# Fitting a helical minibinder to the loops and strands of a DUF3237 protein

Glycine offers a binder no side chain to grip, and this site on a DUF3237 family protein from Oxalobacteraceae is full of it. Its loops present polar backbone, interspersed with aromatic and aliphatic side chains from the loops and neighboring strands. The chemical problem was to satisfy both kinds of surface with an 83-residue minibinder whose two helices are joined by a loop.

Target sequence: MHKHGSINLERVVMSKVTIGKHWFPAGGGQNSVVQLVAPADNKQGVILRTISLGNGGLGQAQVAIYADTHAPASPGDGNTRQIAVYNSADFTSLIVPYEIEVPAGLGIWLGFTGSAQAQLTYDFIDE

Starting binder: SEEELSDDAQLRRMRRRLRFLEQTLRQEAANIKRFLEEGEDTVPNPEEILAAMKAYFQDLYQQFLEQQQELRELLERIRRKQQ

The predicted pose of the binder on its target:
């Protein structure tokens, strides 16, 4: 019997995203970096569960998620790896529709320019 | 375009901006309150997070005040034209 596998549409359809136990609720000040997870505290990995990036005010704004062994010195730091970025005009937002796993040993930071905002939940793996 | 916005269009734009800023400020105030009530235990660095939330709120509040003043000035200009 020669059956080609068919994709079960239920398996391909995105399942519910779990809300993480740790929460970043809002935005940062202009031109700021906020640490979510220190590298030393990420012993077995972190899963970013829910992710919303946006601009809650007027003018151009950027929010980026950094994952690296060191913090960005400032928003837009070219020496620190951005794993997501949202550039936006007034009062817009984006929801990242996937969880992101950040390997052990990396920290996680948010960088903000303008009136950018972020809402994230996350879990430490084996928590 | 190079066309100047009419008074009505400028008024609608400023009122819309104020509405959105007010919505964001309301959301952020509620987020700060909720964080203080139940969120601090959910993060390893609650003081840093709270400072960021407060800084963001202050930024938005300054924008709101500025837009309020700009609206007041526009309304006064419109009132003078109608006299």
């Amino acid at each position: 019997m020669h059956k080609h596998g068919s994709i079960n549409l239920e398996r391909v359809v995105m399942s519910k995203v779990t809300i993480g136990k740790h929460w970043f609720p809002a935005g940062g000040g202009q031109n700021s970096v906020v640490q979510l997870v220190a590298p030393a505290d990420n012993k077995q990995g972190v899963i970013l569960r829910t992710i919303s990036l946006g601009n809650g005010g007027l003018g151009q704004a950027q929010v980026a998620i950094y994952a690296d062994t060191h913090a960005p010195a400032s928003p837009g730091d070219g020496n620190t790896r951005q794993i997501a970025v949202y550039n936006s005009a007034d009062f817009t937002s984006l929801i990242v529709p996937y969880e992101i796993e950040v390997p052990a040993g990396l920290g996680i930071w948010l960088g903000f320019t303008g009136s950018a905002q972020a809402q994230l939940t996350y879990d430490f793996i084996d928590e | 375009s190079e066309e100047e916005l009419s008074d009505d269009a400028q008024l609608r734009r400023m009122r819309r901006r104020l509405r959105f800023l007010e919505q964001t400020l309301r959301q952020e105030a509620a987020n700060i309150k909720r964080f203080l009530e139940e969120g601090e235990d959910t993060v390893p660095n609650p003081e840093e997070i709270l400072a960021a939330m407060k800084a963001y709120f202050q930024d938005l509040y300054q924008q709101f005040l500025e837009q309020q003043q700009e609206l007041r000035e526009l309304l006064e200009r419109i009132r003078r034209k109608q006299q």

All structures and outcomes here were computed, with changes in binding judged from predicted interfaces and never measured. Each trial made replacements in the baseline, meaning the best design up to that point.

## The start of helix 2 and the Leu58 patch

Trial 1 modeled E48D, which appeared to leave predicted binding about the same. The binder's Glu48, early in helix 2, had hydrogen-bonded to the backbone of target Gln35, while the shorter aspartate made no lasting contact. That bond seemed dispensable, and the baseline stayed.

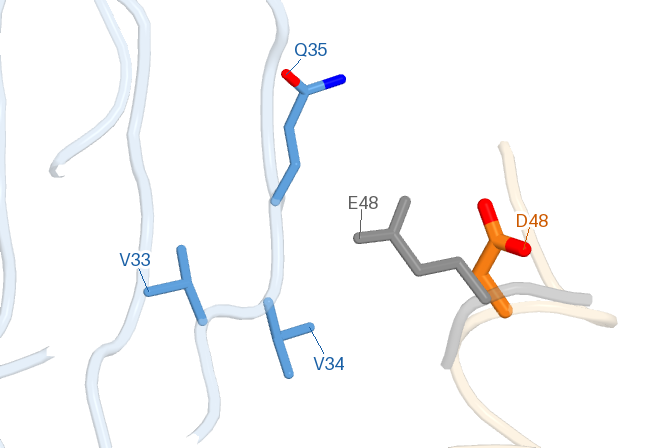
E48D near target Val33, Val34 and Gln35, with the old side chain in gray, the new one in orange and target residues in blue. Dashes in these pictures mark polar contacts in a single prediction; the description keeps to bonds found in a majority of the models.

With R17L and Q63Y in trial 2, the binder was expected to bind less avidly. On helix 1, Arg17 had rested against target Leu58 and formed a salt bridge with Asp90. On helix 2, Gln63 had hydrogen-bonded to target Ser115 and the Leu58 backbone. Leucine lacks the charge and tyrosine is much bulkier than glutamine, but the variant had no reliable pose, and neither replacement could be blamed alone.

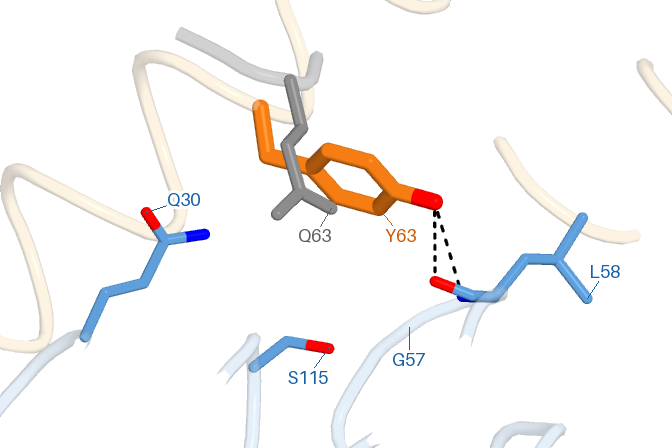
Q63Y beside target Gln30, Gly57, Leu58 and Ser115.

Trial 3 brought L21N, and the predicted consequence for complex formation was a loss. Leu21, on helix 1, had nestled against the target's Leu58 and Phe91. The model could not place the variant confidently, plausibly because a polar amide is a poor partner for those greasy side chains.

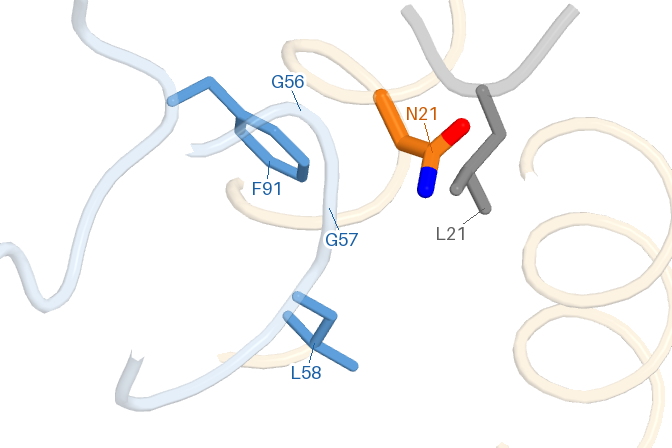
L21N among target Gly56, Gly57, Leu58 and Phe91.

With L21M in trial 4, the binder's hold was forecast to loosen. Methionine is hydrophobic too, yet the pose again became uncertain. This suggested that the target's Leu58 and Phe91 suited leucine's branched shape as well as its greasiness.

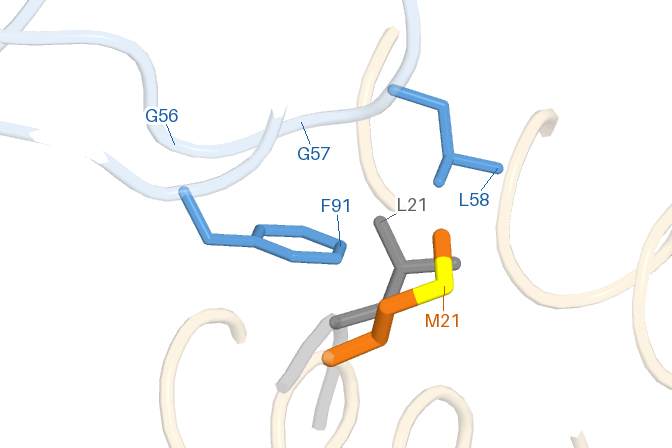
L21M with target Gly56, Gly57, Leu58 and Phe91.

## The connecting loop and helix 1

The sequence containing P44F, in trial 5, bound with much the same predicted tightness. Pro44, in the binder's loop, had only grazed target Leu36 and Tyr122. Phenylalanine lay against target Asp41 and Phe124, while the binder's Glu48 lost its bond to the Gln35 backbone. The new packing brought no net benefit, and the baseline stayed.

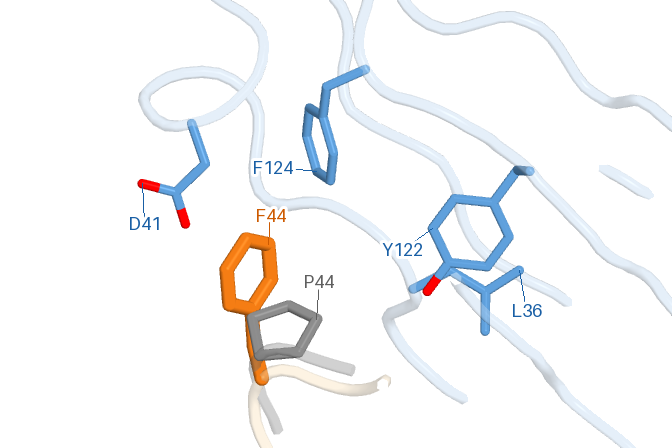
P44F near target Leu36, Asp41, Tyr122 and Phe124.

Trial 6 paired R17Y with F35I, both on helix 1, and appeared to impair modeled binding. Tyrosine could not reproduce Arg17's salt bridge to target Asp90, and isoleucine removed a ring that had brushed target Trp23. No dependable pose emerged. Lost charge was a plausible cause here, as in trial 2, though Arg17 was never replaced alone.

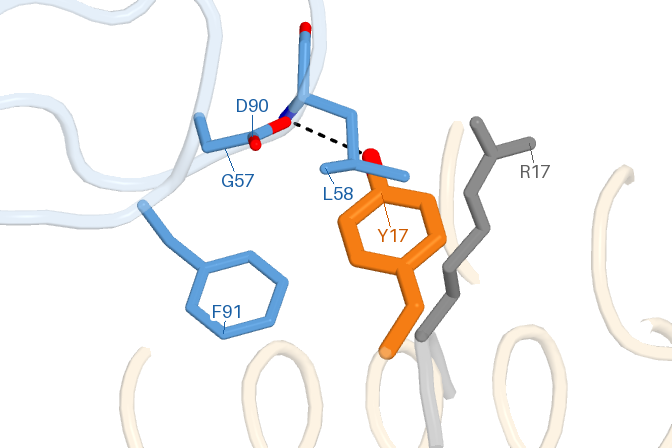
R17Y beside target Gly57, Leu58, Asp90 and Phe91.

Carrying L21R and Q63N in trial 7, the binder was predicted to bind less avidly. Arginine brought charge to the hydrophobic position facing target Leu58 and Phe91, and asparagine shortened the amide that had reached target Ser115 and the Leu58 backbone. Either could have mattered, and the placement was too uncertain to tell. The starting design remained the baseline.

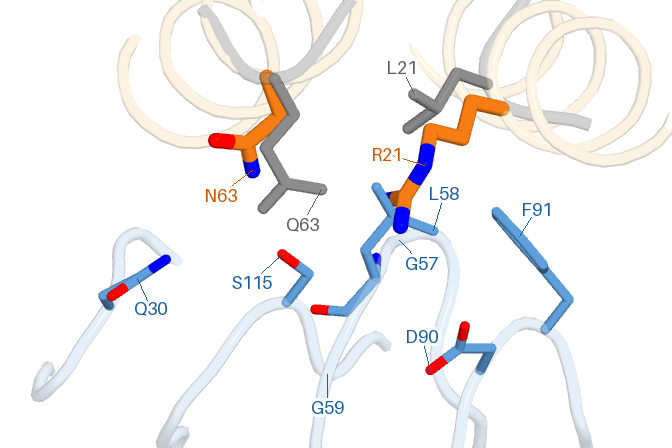
L21R and Q63N laid onto the earlier design's pose, with target Gly57, Leu58, Asp90, Phe91 and Ser115.

For F20K in trial 8, the computed effect on complex formation was a gain. Phe20 on helix 1 had leaned on target Phe91, and lysine did the same. Lysine can lay its hydrocarbon stem against a ring while keeping its charge in water, but the unchanged contacts did not explain the improvement. Lys20 joined the baseline.

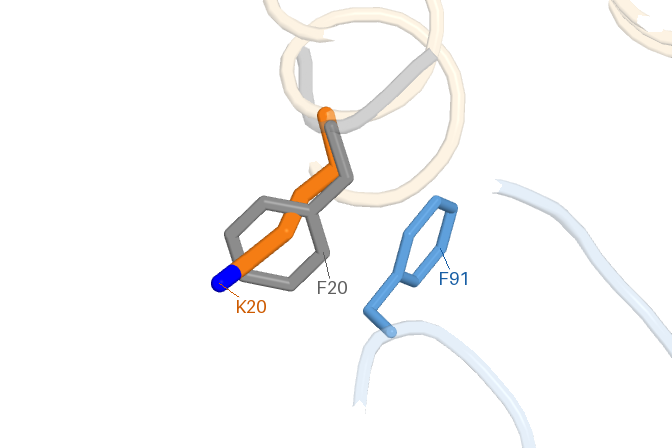
F20K next to target Phe91.

## The glycine-rich loops and the Trp23 strand

Given A52H and Y56T on helix 2 in trial 9, the binder's hold was expected to loosen. Ala52 had only skimmed the target, whereas histidine hydrogen-bonded to target Ser32 and the Gly27 backbone and packed against Gly28, Val34 and Phe112. The binder's Thr42 also gained a bond to the target's Trp23 backbone.

Tyr56, however, had covered target Gly27, Gly28, Ser115, Ala116 and Gln117, bonding to the backbones of Gly56 and Ser115. Threonine touched and bonded to only Gly27 and Gly28. Losing the ring's reach may have outweighed the additions, although the replacements were not tested separately.

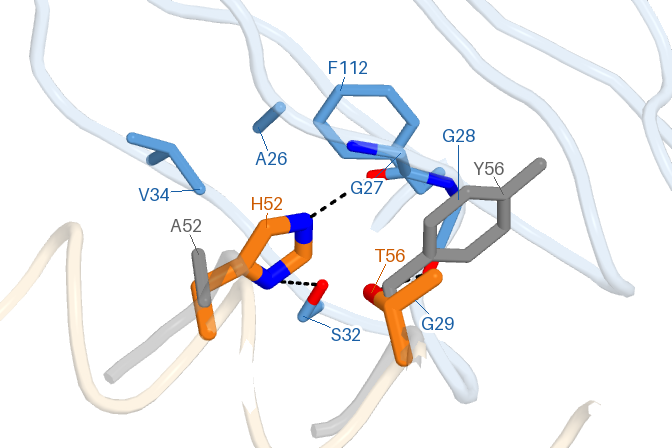
Y56T and A52H with target Ala26 through Gly29, Ser32, Val34 and Phe112.

Trial 10's sequence, containing E28Q and T42H on helix 1, bound more tightly in the prediction. Glu28 had lightly touched target Ala26, Gly27 and Gln117, and the neutral glutamine brushed just Ala26 and Gly27. Thr42 had packed against target His22 and bonded to it through its own backbone, while histidine made only glancing contact with Lys21, His22, Trp23 and Tyr122. These faint contacts offered no clear explanation. Both replacements entered the baseline.

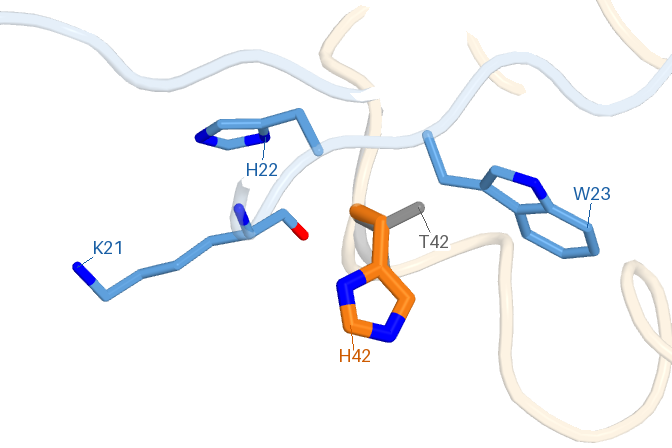
T42H beside target Lys21, His22 and Trp23.

Trial 11 modeled T24N, which appeared to enhance predicted binding greatly. Thr24, on helix 1, had packed against target Gly56 and hydrogen-bonded to its backbone. Asparagine kept the bond and added one to target Gln117, as suits an amide that can both donate and accept.

Further along the helix, Gln28 now bonded to the target's Pro25 backbone and packed against Ala26, and Asn31 settled against target Trp23. Bridging Gly56 and Gln117 may have seated the whole helix better. Asn24 was carried forward.

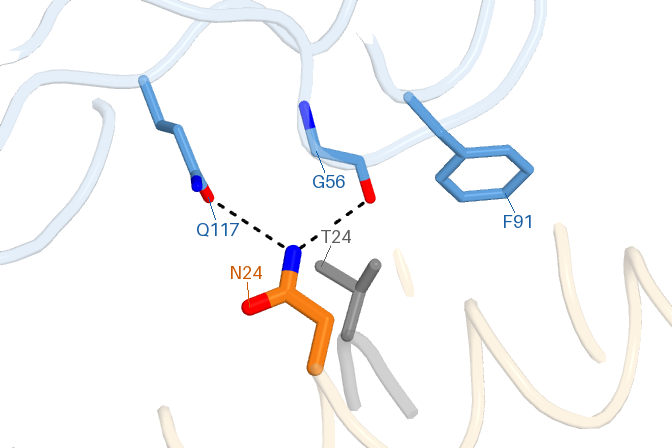
T24N with target Gly56, Phe91 and Gln117.

With the reversion H42T in trial 12, the binder was expected to bind less avidly. In the new baseline, His42 lay against target Trp23, and its backbone bonded to His22 and to the Trp23 backbone. Threonine kept only the His22 bond. The binder's Gln28 also lost its Pro25 bond and Ala26 packing, and Asn31 came off Trp23. This isolated a contribution from His42, at least with Asn24 present.

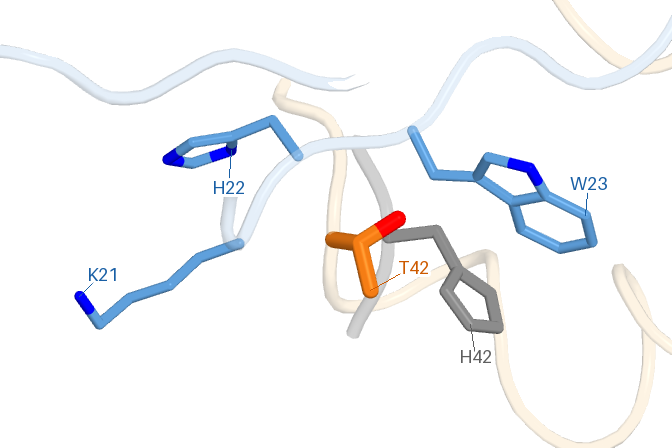
H42T near target Lys21, His22 and Trp23.

## Helix 2 and the edges of the interface

Trial 13 introduced M53Y, and the modeled consequence for the complex was a loss. Met53 on helix 2 had packed against target Pro25 and Ala26, and tyrosine added Phe24. Yet the binder's Asn31 and Phe35 both lost contact with target Trp23, and Phe35 with Pro25 too. The rigid ring may have displaced helix 1 where flexible methionine had fitted.

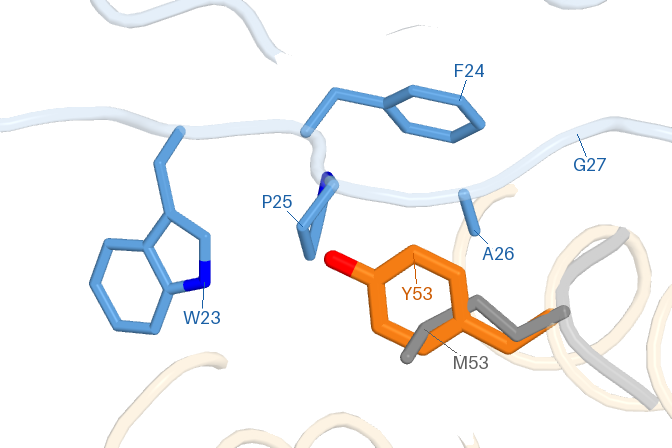
M53Y against the target stretch from Trp23 to Gly27.

With N45H in trial 14, the binder's grip was predicted to hold about steady. Asn45, in the connecting loop, had bonded to the backbone of target Gln35, whereas histidine found no stable partner. The binder's Gln28 also lost its bond to target Pro25. Neither bond seemed essential here, and the baseline kept Asn45.

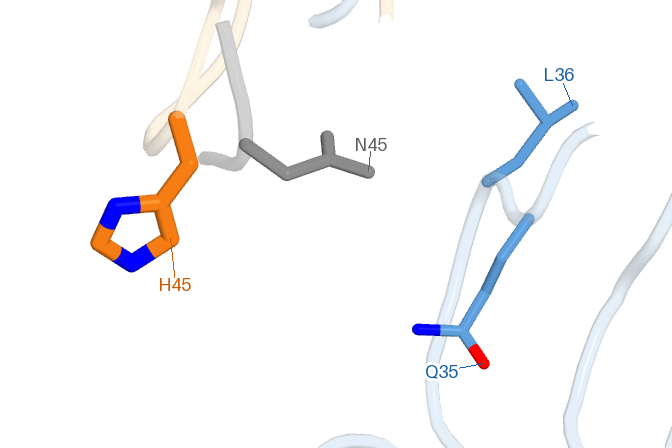
N45H beside target Gln35 and Leu36.

The sequence containing R72E, in trial 15, was computed to bind more loosely. Neither side chain at this helix 2 position touched the target consistently. Even so, Asn24 lost its bond to target Gln117 and Gln28 lost its contacts with Pro25 and Ala26, while His42 gained a bond to the target's Lys21 backbone. The charge reversal presumably acted indirectly, by a route the contacts did not reveal.

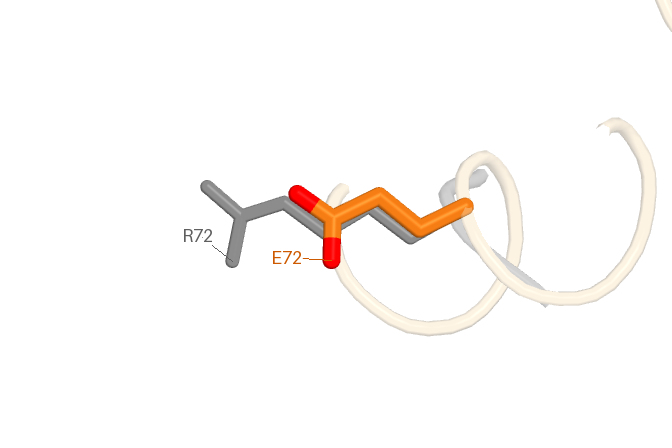
R72E, with no target residue close enough to be drawn.

Trial 16 modeled H42S, which appeared to impair predicted binding. Like threonine, serine kept the backbone bond to target His22 but lost the packing and backbone pairing with Trp23. The binder's Asn31 and Phe35 also left Trp23, and Gln28 lost its Pro25 bond. The histidine ring probably helped organize this end of the interface in a way small hydroxyl side chains could not.

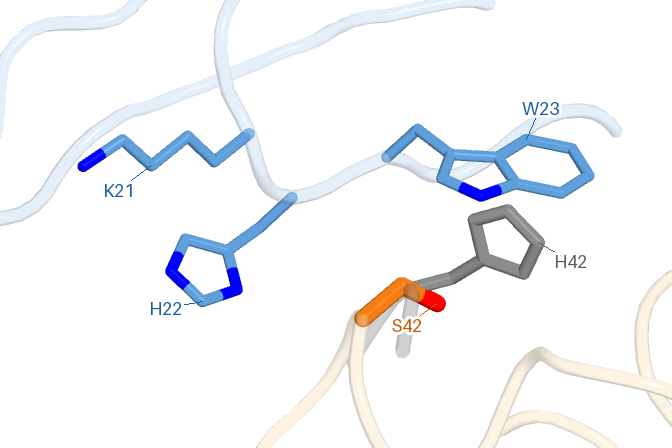
H42S with target Lys21, His22 and Trp23.

## What this target wants from a binder

The best design was the baseline from trial 11, carrying F20K, T24N, E28Q and T42H. Its predicted binding was far better than the starting design's, and its interface was modeled with confidence.

Final binder: SEEELSDDAQLRRMRRRLRKLEQNLRQQAANIKRFLEEGEDHVPNPEEILAAMKAYFQDLYQQFLEQQQELRELLERIRRKQQ

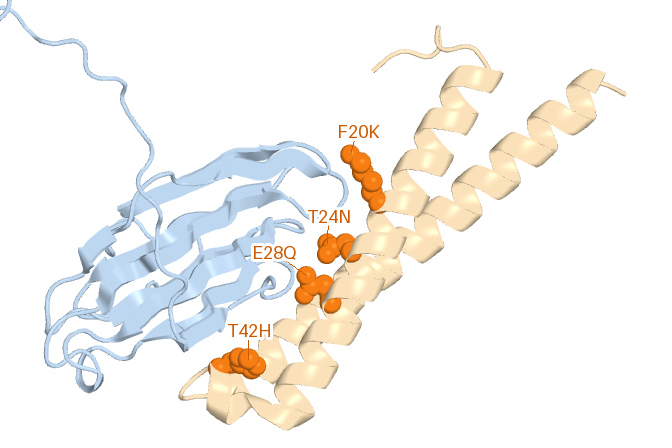
The final complex, with the target in pale blue, the binder in pale orange and the side chains that differ from the start as orange spheres.

On helix 1, the predictions favored a compact amide, Asn24, linking target Gly56 and Gln117, and a histidine at position 42 against target Trp23, joined there by the binder's Asn31, Arg34 and Phe35. At the target's Leu58 and Phe91 patch, they favored branched, hydrophobic Leu21, with lysine preferred to phenylalanine at position 20. Arg17 paired with target Asp90 and Gln28 bonded to the Pro25 backbone, though neither was tested alone.

On helix 2, they favored flexible Met53 over target Pro25 and Ala26. Broad, aromatic Tyr56 and the long amide of Gln63, both reaching target Ser115, also looked worth keeping, on the weaker evidence of paired replacements. Binder positions 44, 45 and 48 tolerated the changes tried.

The predictions argued against replacing Leu21, putting a small hydroxyl side chain at 42 or tyrosine at 53, and reversing the charge at 72. Extra local contacts did not ensure better predicted binding, especially when they came at the cost of packing around target Trp23.